Substitutions in a minibinder against a GCN5 family acetyltransferase

The target is a GCN5 family acetyltransferase from Pseudomonadota, one of a group of enzymes that transfer acetyl groups from acetyl-CoA. The binding site combines a strand and loop near its N-terminus, a neighbouring helix and loop, and a helix from later in the chain.

Target sequence: MPHDTVIRPVQPGDLDALINLIADHAAYERATVDRENLRSALPKHIFGDAVRALILVADRAGDMIGYLSAAREFSTWNAANYLHMDCLYLAPTCRGDGIGGLLMKAAARYAADHDLGWMEWQTPDWNTGAIRFYERLGAVAKSKFRFSVAVKDLSAGEPEPACLDIA

Starting binder, 83 residues: MKNLIQRIDAVDAALKYKSKPSAVYKFFELQVFFLPEEQRKIGEKAFREFREKNKEIKDIDEFKKAFRKFLKELKEYAEELDQ

At the outset, binder helix 1 lies along target R8, Q11 and P12, and the loop after it meets target F47, G48 and D49. Binder helix 2 runs past target F47 and P9 to R109 and Y110. Every structure and effect described here is predicted, and none rests on measurement. Each design is made from the running best, initially the starting binder, and compared with it.

1. The R7H, A14I variant is predicted to keep roughly the affinity of the running best. In helix 1, H7 trades the arginine's contact with target R8 for a hydrogen bond to target Q11, which also bonds to binder Q6 and Q31. The larger I14 rests against target P12 and F47, where alanine only grazed P12. These added contacts bring no evident net benefit, and neither substitution is kept.

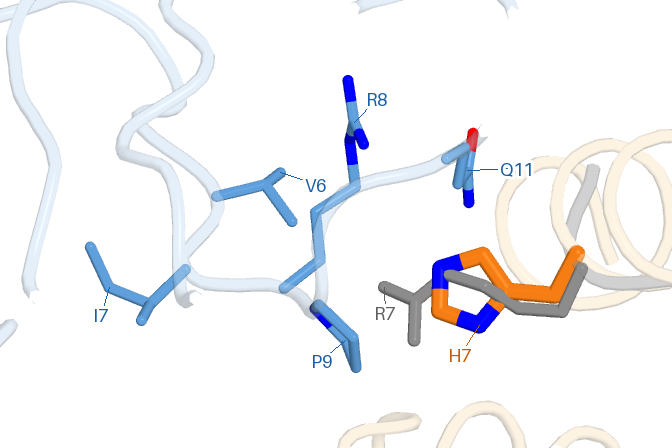
R7H near target R8 and Q11, with the old side chain gray, the new one orange and target residues blue. Only one of the repeated predictions is pictured each time, with dashes for its possible hydrogen bonds; some don't hold up in repeat predictions, and the text doesn't count them.

2. If Q31W goes ahead, the running best is expected to remain the better binder. In helix 2, glutamine touches target P9, while tryptophan spreads over target P9, V10 and Q11. Binder L30 loses its own contact with that proline, suggesting that the bulky ring fits at a neighbour's expense. Q31 stays.

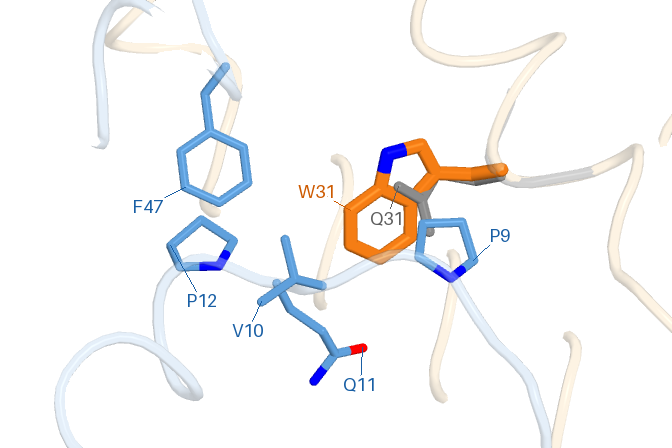
Q31W beside target P9, V10 and Q11.

3. The F27Y variant has improved predicted binding. The ring at this helix 2 position still lies against target F47, and the added hydroxyl forms a hydrogen bond to the backbone of target V10. The likely advantage is that tyrosine satisfies a polar backbone group without giving up the aromatic contact. This design becomes the running best.

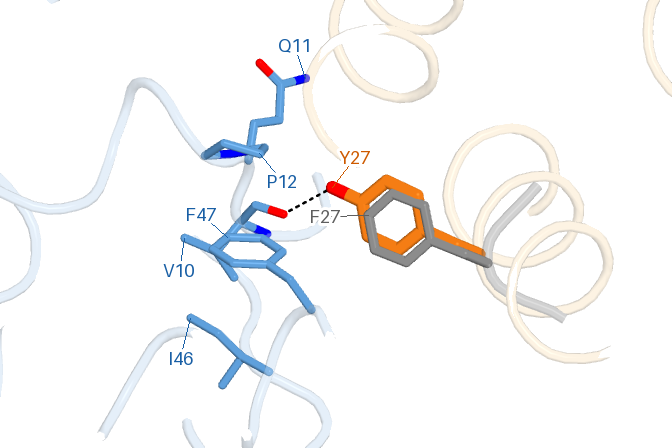
F27Y with target V10, I46 and F47.

4. Carrying N3Q and Q6N, the design is predicted to be a stronger binder than the running best. Both helix 1 side chains remain amides, but their reach changes. The longer Q3 meets target V6, where asparagine had no lasting contact. The shorter N6 hydrogen-bonds to target Q11, where glutamine only brushed target R8 and Q11. Either could explain the gain, and both join F27Y in the running best.

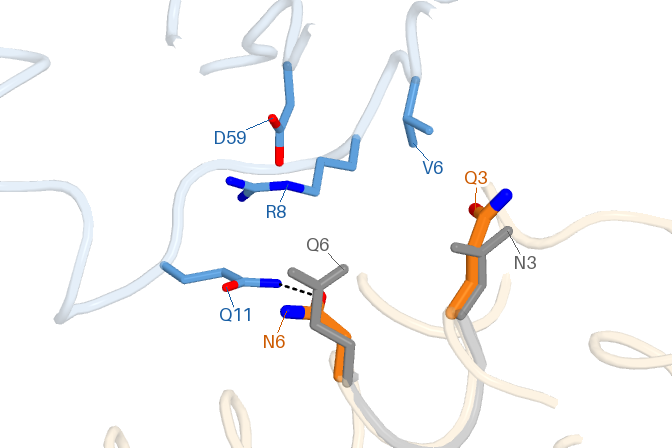
N3Q and Q6N near target V6, R8 and Q11.

5. With Q31W and D82S, the binder is modelled to bind far worse than the running best. By now Q31 both touches target P9 and hydrogen-bonds to the target V10 backbone. Tryptophan contacts target R8, P9 and Q11 but loses that bond, and the hydrogen bonds from binder N6 and Y27 also disappear. Position 82, in helix 4, has no stable target contact with either side chain, so suspicion falls on W31. Neither substitution is kept.

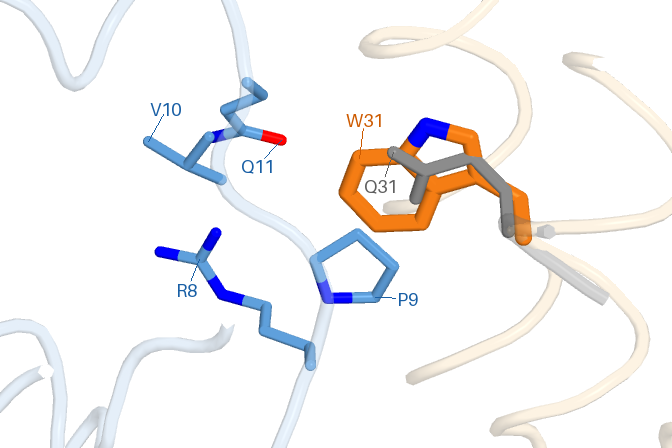
Q31W alongside target R8, P9, V10 and Q11.

6. The binder is changed by A23G and Q31W, and what follows is a large predicted impairment of binding. Glycine gives up most of the contact that alanine made with target D49, although binder K20 now touches that aspartate and bonds to it through the backbone. W31 again lacks the bond to target V10, and binder N6 loses its bond to target Q11. This pair alone cannot apportion the loss, and it is dropped.

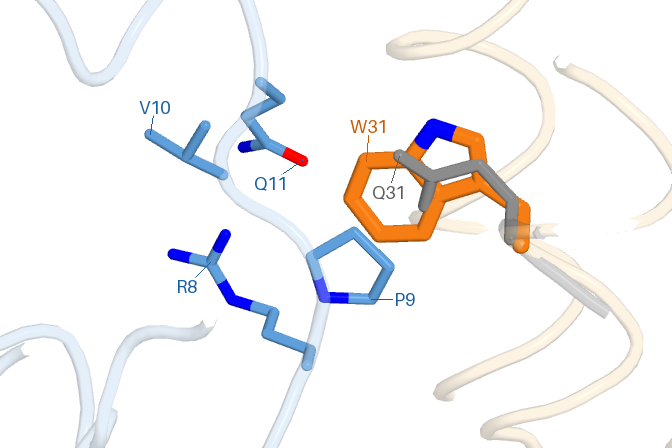
Q31W and the target stretch from R8 to Q11.

7. The Q31W variant of the current running best is predicted to lose much of its affinity. Tryptophan covers target P9, V10 and Q11, but the hydrogen bonds made by binder Q31, Y27 and N6 are gone. Q31W is therefore sufficient for a loss like those in designs 5 and 6. It may cost more than in design 2 because there is now a polar network to disturb. Q31 is retained.

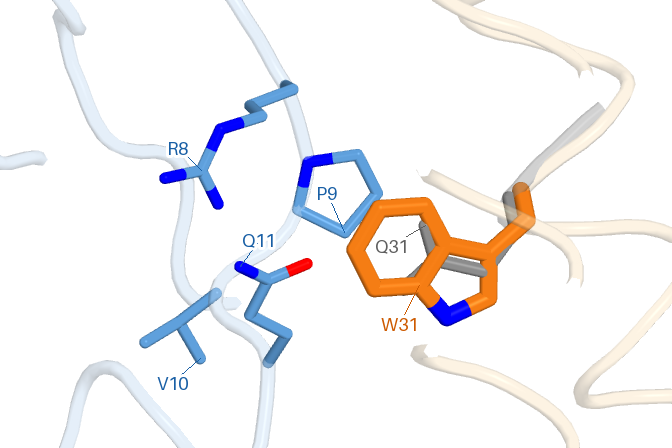
Q31W next to target R8, P9, V10 and Q11.

8. If Q3W and R7Q go ahead, the running best is expected to be the better binder by far. W3 touches target V6 just as glutamine did. Q7 leaves target R8 for a hydrogen bond to target Q11, while binder A14 loses target P12 and binder Q31 loses its bond to target V10. The effects of the two substitutions cannot be separated, and neither is carried forward.

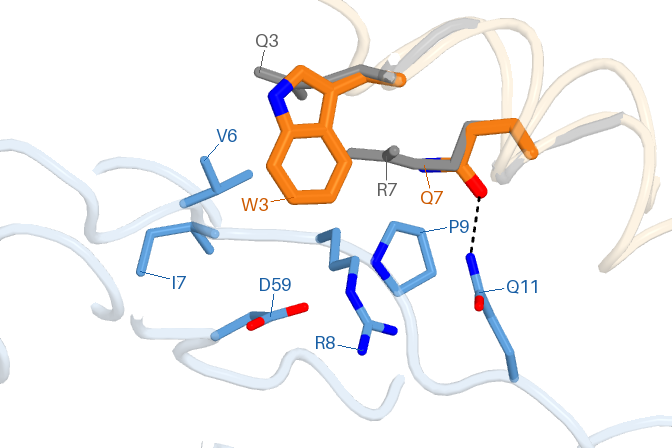
Q3W and R7Q near target V6, R8 and Q11.

9. In predicted binding, the A23G variant is essentially unchanged. Removing the methyl group loosens the contact with target D49, and binder K18 slips off target F47. Binder K20 may compensate by touching D49 on the target and forming a backbone hydrogen bond to it. This points further to tryptophan as the problem in design 6. With nothing gained, A23 stays.

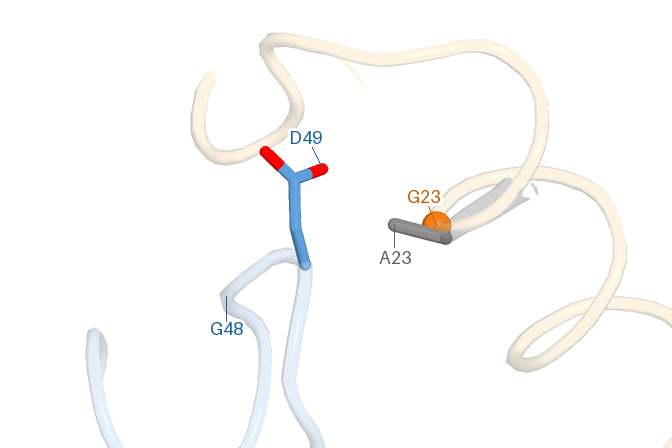
A23G beside target G48 and D49.

10. Carrying Q31F, the design is predicted to be a much weaker binder than the running best. Phenylalanine lies against target P9 and Q11, but its ring cannot replace the amide's hydrogen bond to the target V10 backbone. Binder N6 and Y27 lose their bonds too. A smaller aromatic ring seems no better suited to this polar spot than tryptophan, and Q31 remains.

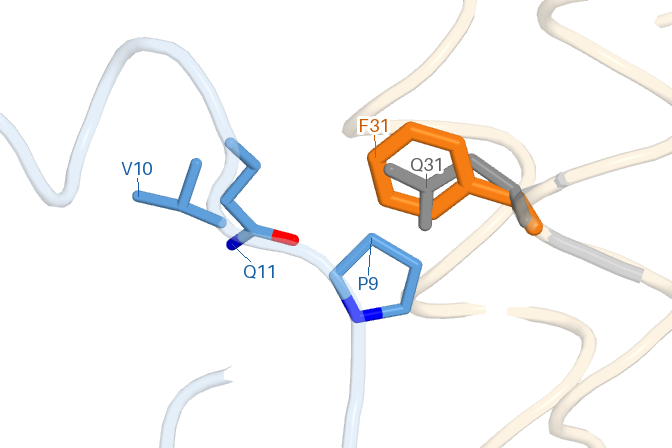
Q31F with target P9, V10 and Q11.

11. With Y27R and F34P, the binder is computed to bind far worse than the running best. R27 stays against target F47 but bonds to the backbone of target I46 instead of V10. F34 had filled a hydrophobic patch formed by target P9, L56, A106 and Y110, whereas proline only skims target R109 and may also distort helix 2. Binder Q3, N6 and Q31 lose interactions as well. Vacating the patch is a plausible cause, though it is not isolated, and both substitutions are dropped.

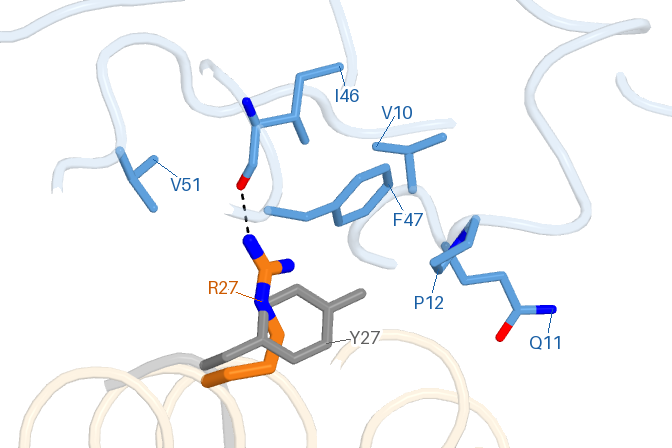
Y27R among target V10, I46 and F47.

12. The binder is changed by Y17I, and predicted binding falls sharply. From helix 1, tyrosine spans target P12, P43 and F47, while isoleucine reaches only F47. Binder A13 and A14 also part from target P12, and binder Q31 loses its hydrogen bond. Aromatic rings stack well against prolines, and a short, branched side chain probably cannot bridge this surface. Y17 is kept.

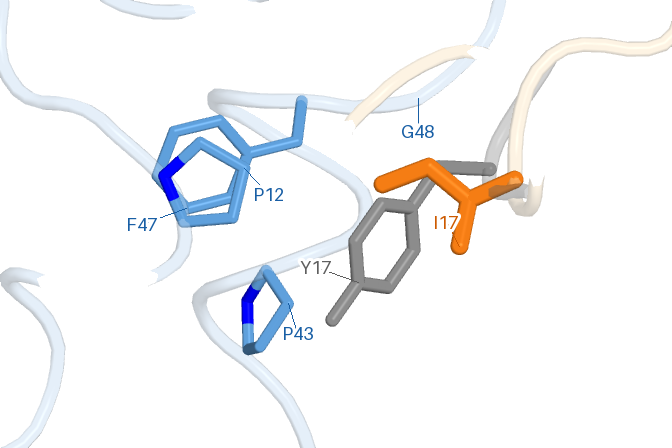
Y17I facing target P12, P43 and F47.

13. The Y27I variant is expected to lose a great deal of affinity. Isoleucine makes no persistent target contact, forfeiting both the bond to target V10 and the contact with target F47. Binder A14 and K18 also lose contacts. Hydrophobicity alone appears insufficient here without the ring's reach, so Y27 stays.

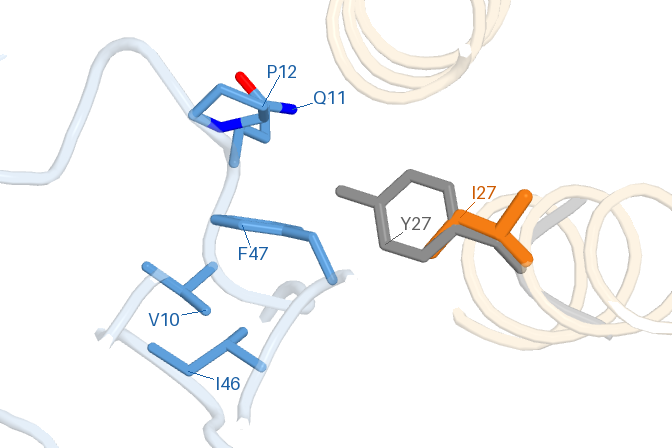
Y27I near target V10, I46 and F47.

14. If Y17N and K20N go ahead, the running best is predicted to remain much the better binder. The small, polar N17 leaves target P12 and P43 and only brushes target F47, G48 and D49. Binder Y27 loses its hydrogen bond, and binder A14 and K18 lose contacts. Position 20 hardly reaches target D49 before or after, so removal of the tyrosine is the likelier cause, in line with design 12. Neither substitution is kept.

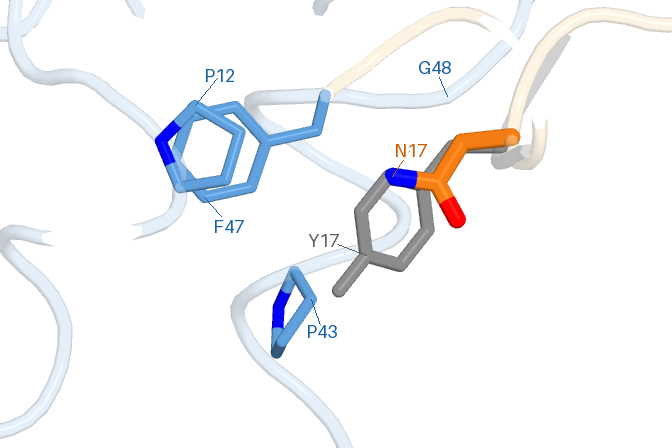
Y17N with target P12, P43, F47 and G48.

15. In modelled binding, the A10Y variant is about unchanged. Tyrosine preserves the contact of this helix 1 alanine with target Q11 and extends to target R8, but binder N6 and Q31 lose their hydrogen bonds. There seems to be room for a large side chain, with gains and losses roughly cancelling. A10 stays.

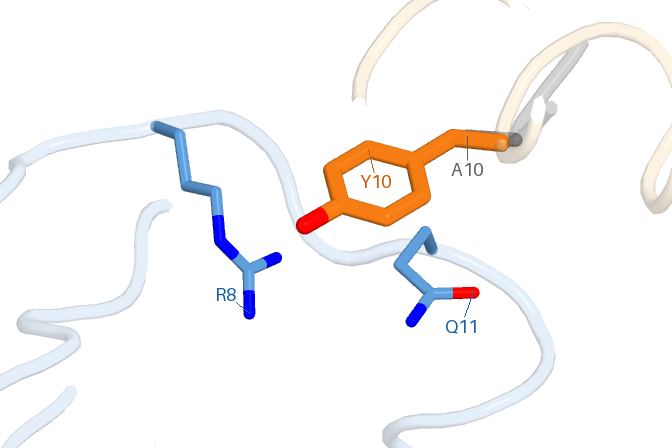
A10Y beside target R8 and Q11.

16. Carrying A10N, the design is expected to be a far weaker binder than the running best. Asparagine still touches target Q11 and adds a hydrogen bond to it. However, binder Y17 loses target P12, binder K18 no longer rests on target F47, and binder Y27 loses its bond to target V10. Since tyrosine is tolerated, size is an unlikely cause, and the new bond may instead draw the binder out of position. A10N is dropped.

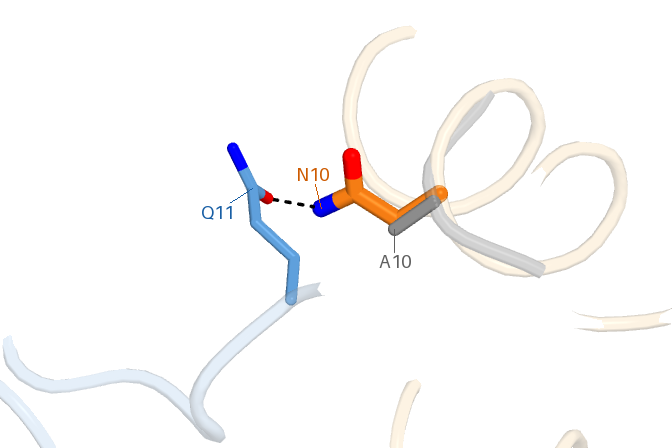
A10N next to target Q11.

17. With S19N, the binder is predicted to bind much like the running best. This loop residue loses its side-chain hydrogen bond to target D49 but keeps the one made by its backbone, and binder K20 gains contact with the same aspartate. The serine hydroxyl thus appears replaceable, but the change offers no gain and S19 remains.

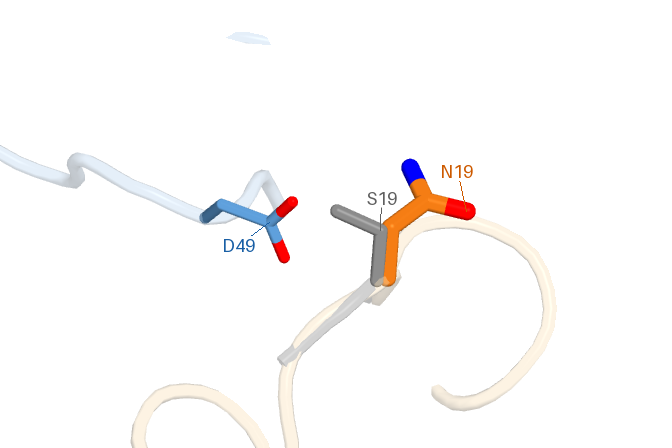
S19N beside target D49.

The best design overall is design 4, which carries N3Q, Q6N and F27Y. Its predicted binding is far better than that of the starting binder, and its interface is modelled with confidence.

Final sequence: MKQLINRIDAVDAALKYKSKPSAVYKYFELQVFFLPEEQRKIGEKAFREFREKNKEIKDIDEFKKAFRKFLKELKEYAEELDQ

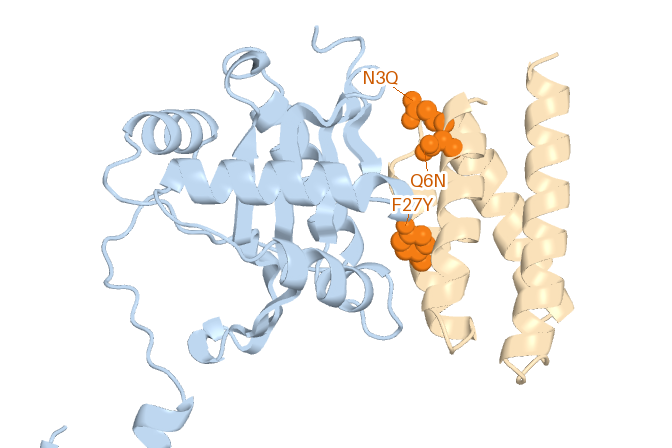
The whole final complex, with the target pale blue, the binder pale orange and the N3Q, Q6N and F27Y side chains as orange spheres.

Against this target, the predictions favor aromatic side chains on the hydrophobic surfaces and well-placed hydrogen bonds along target V10 and Q11. Tyrosine suits binder position 17, where it spans target P12, P43 and F47, and position 27, where it links target F47 to the V10 backbone. Glutamine at 31 bonds to that same backbone, and binder Q3 and N6 are favored as a pair, meeting target V6 and Q11. Binder F34 covers the patch around target L56 and Y110, with binder L30 and F33 alongside, although none of the three is tested alone.

The predictions disfavor aromatic bulk at binder position 31, isoleucine at 17 or 27, and asparagine at 10, as well as the pairs Q3W with R7Q, Y27R with F34P, and Y17N with K20N. They tolerate tyrosine at 10 and the small changes tried at 19 and 23, near target D49. Above all, they favor additions that leave the existing interface intact, since a new contact is no sign of progress when it displaces others.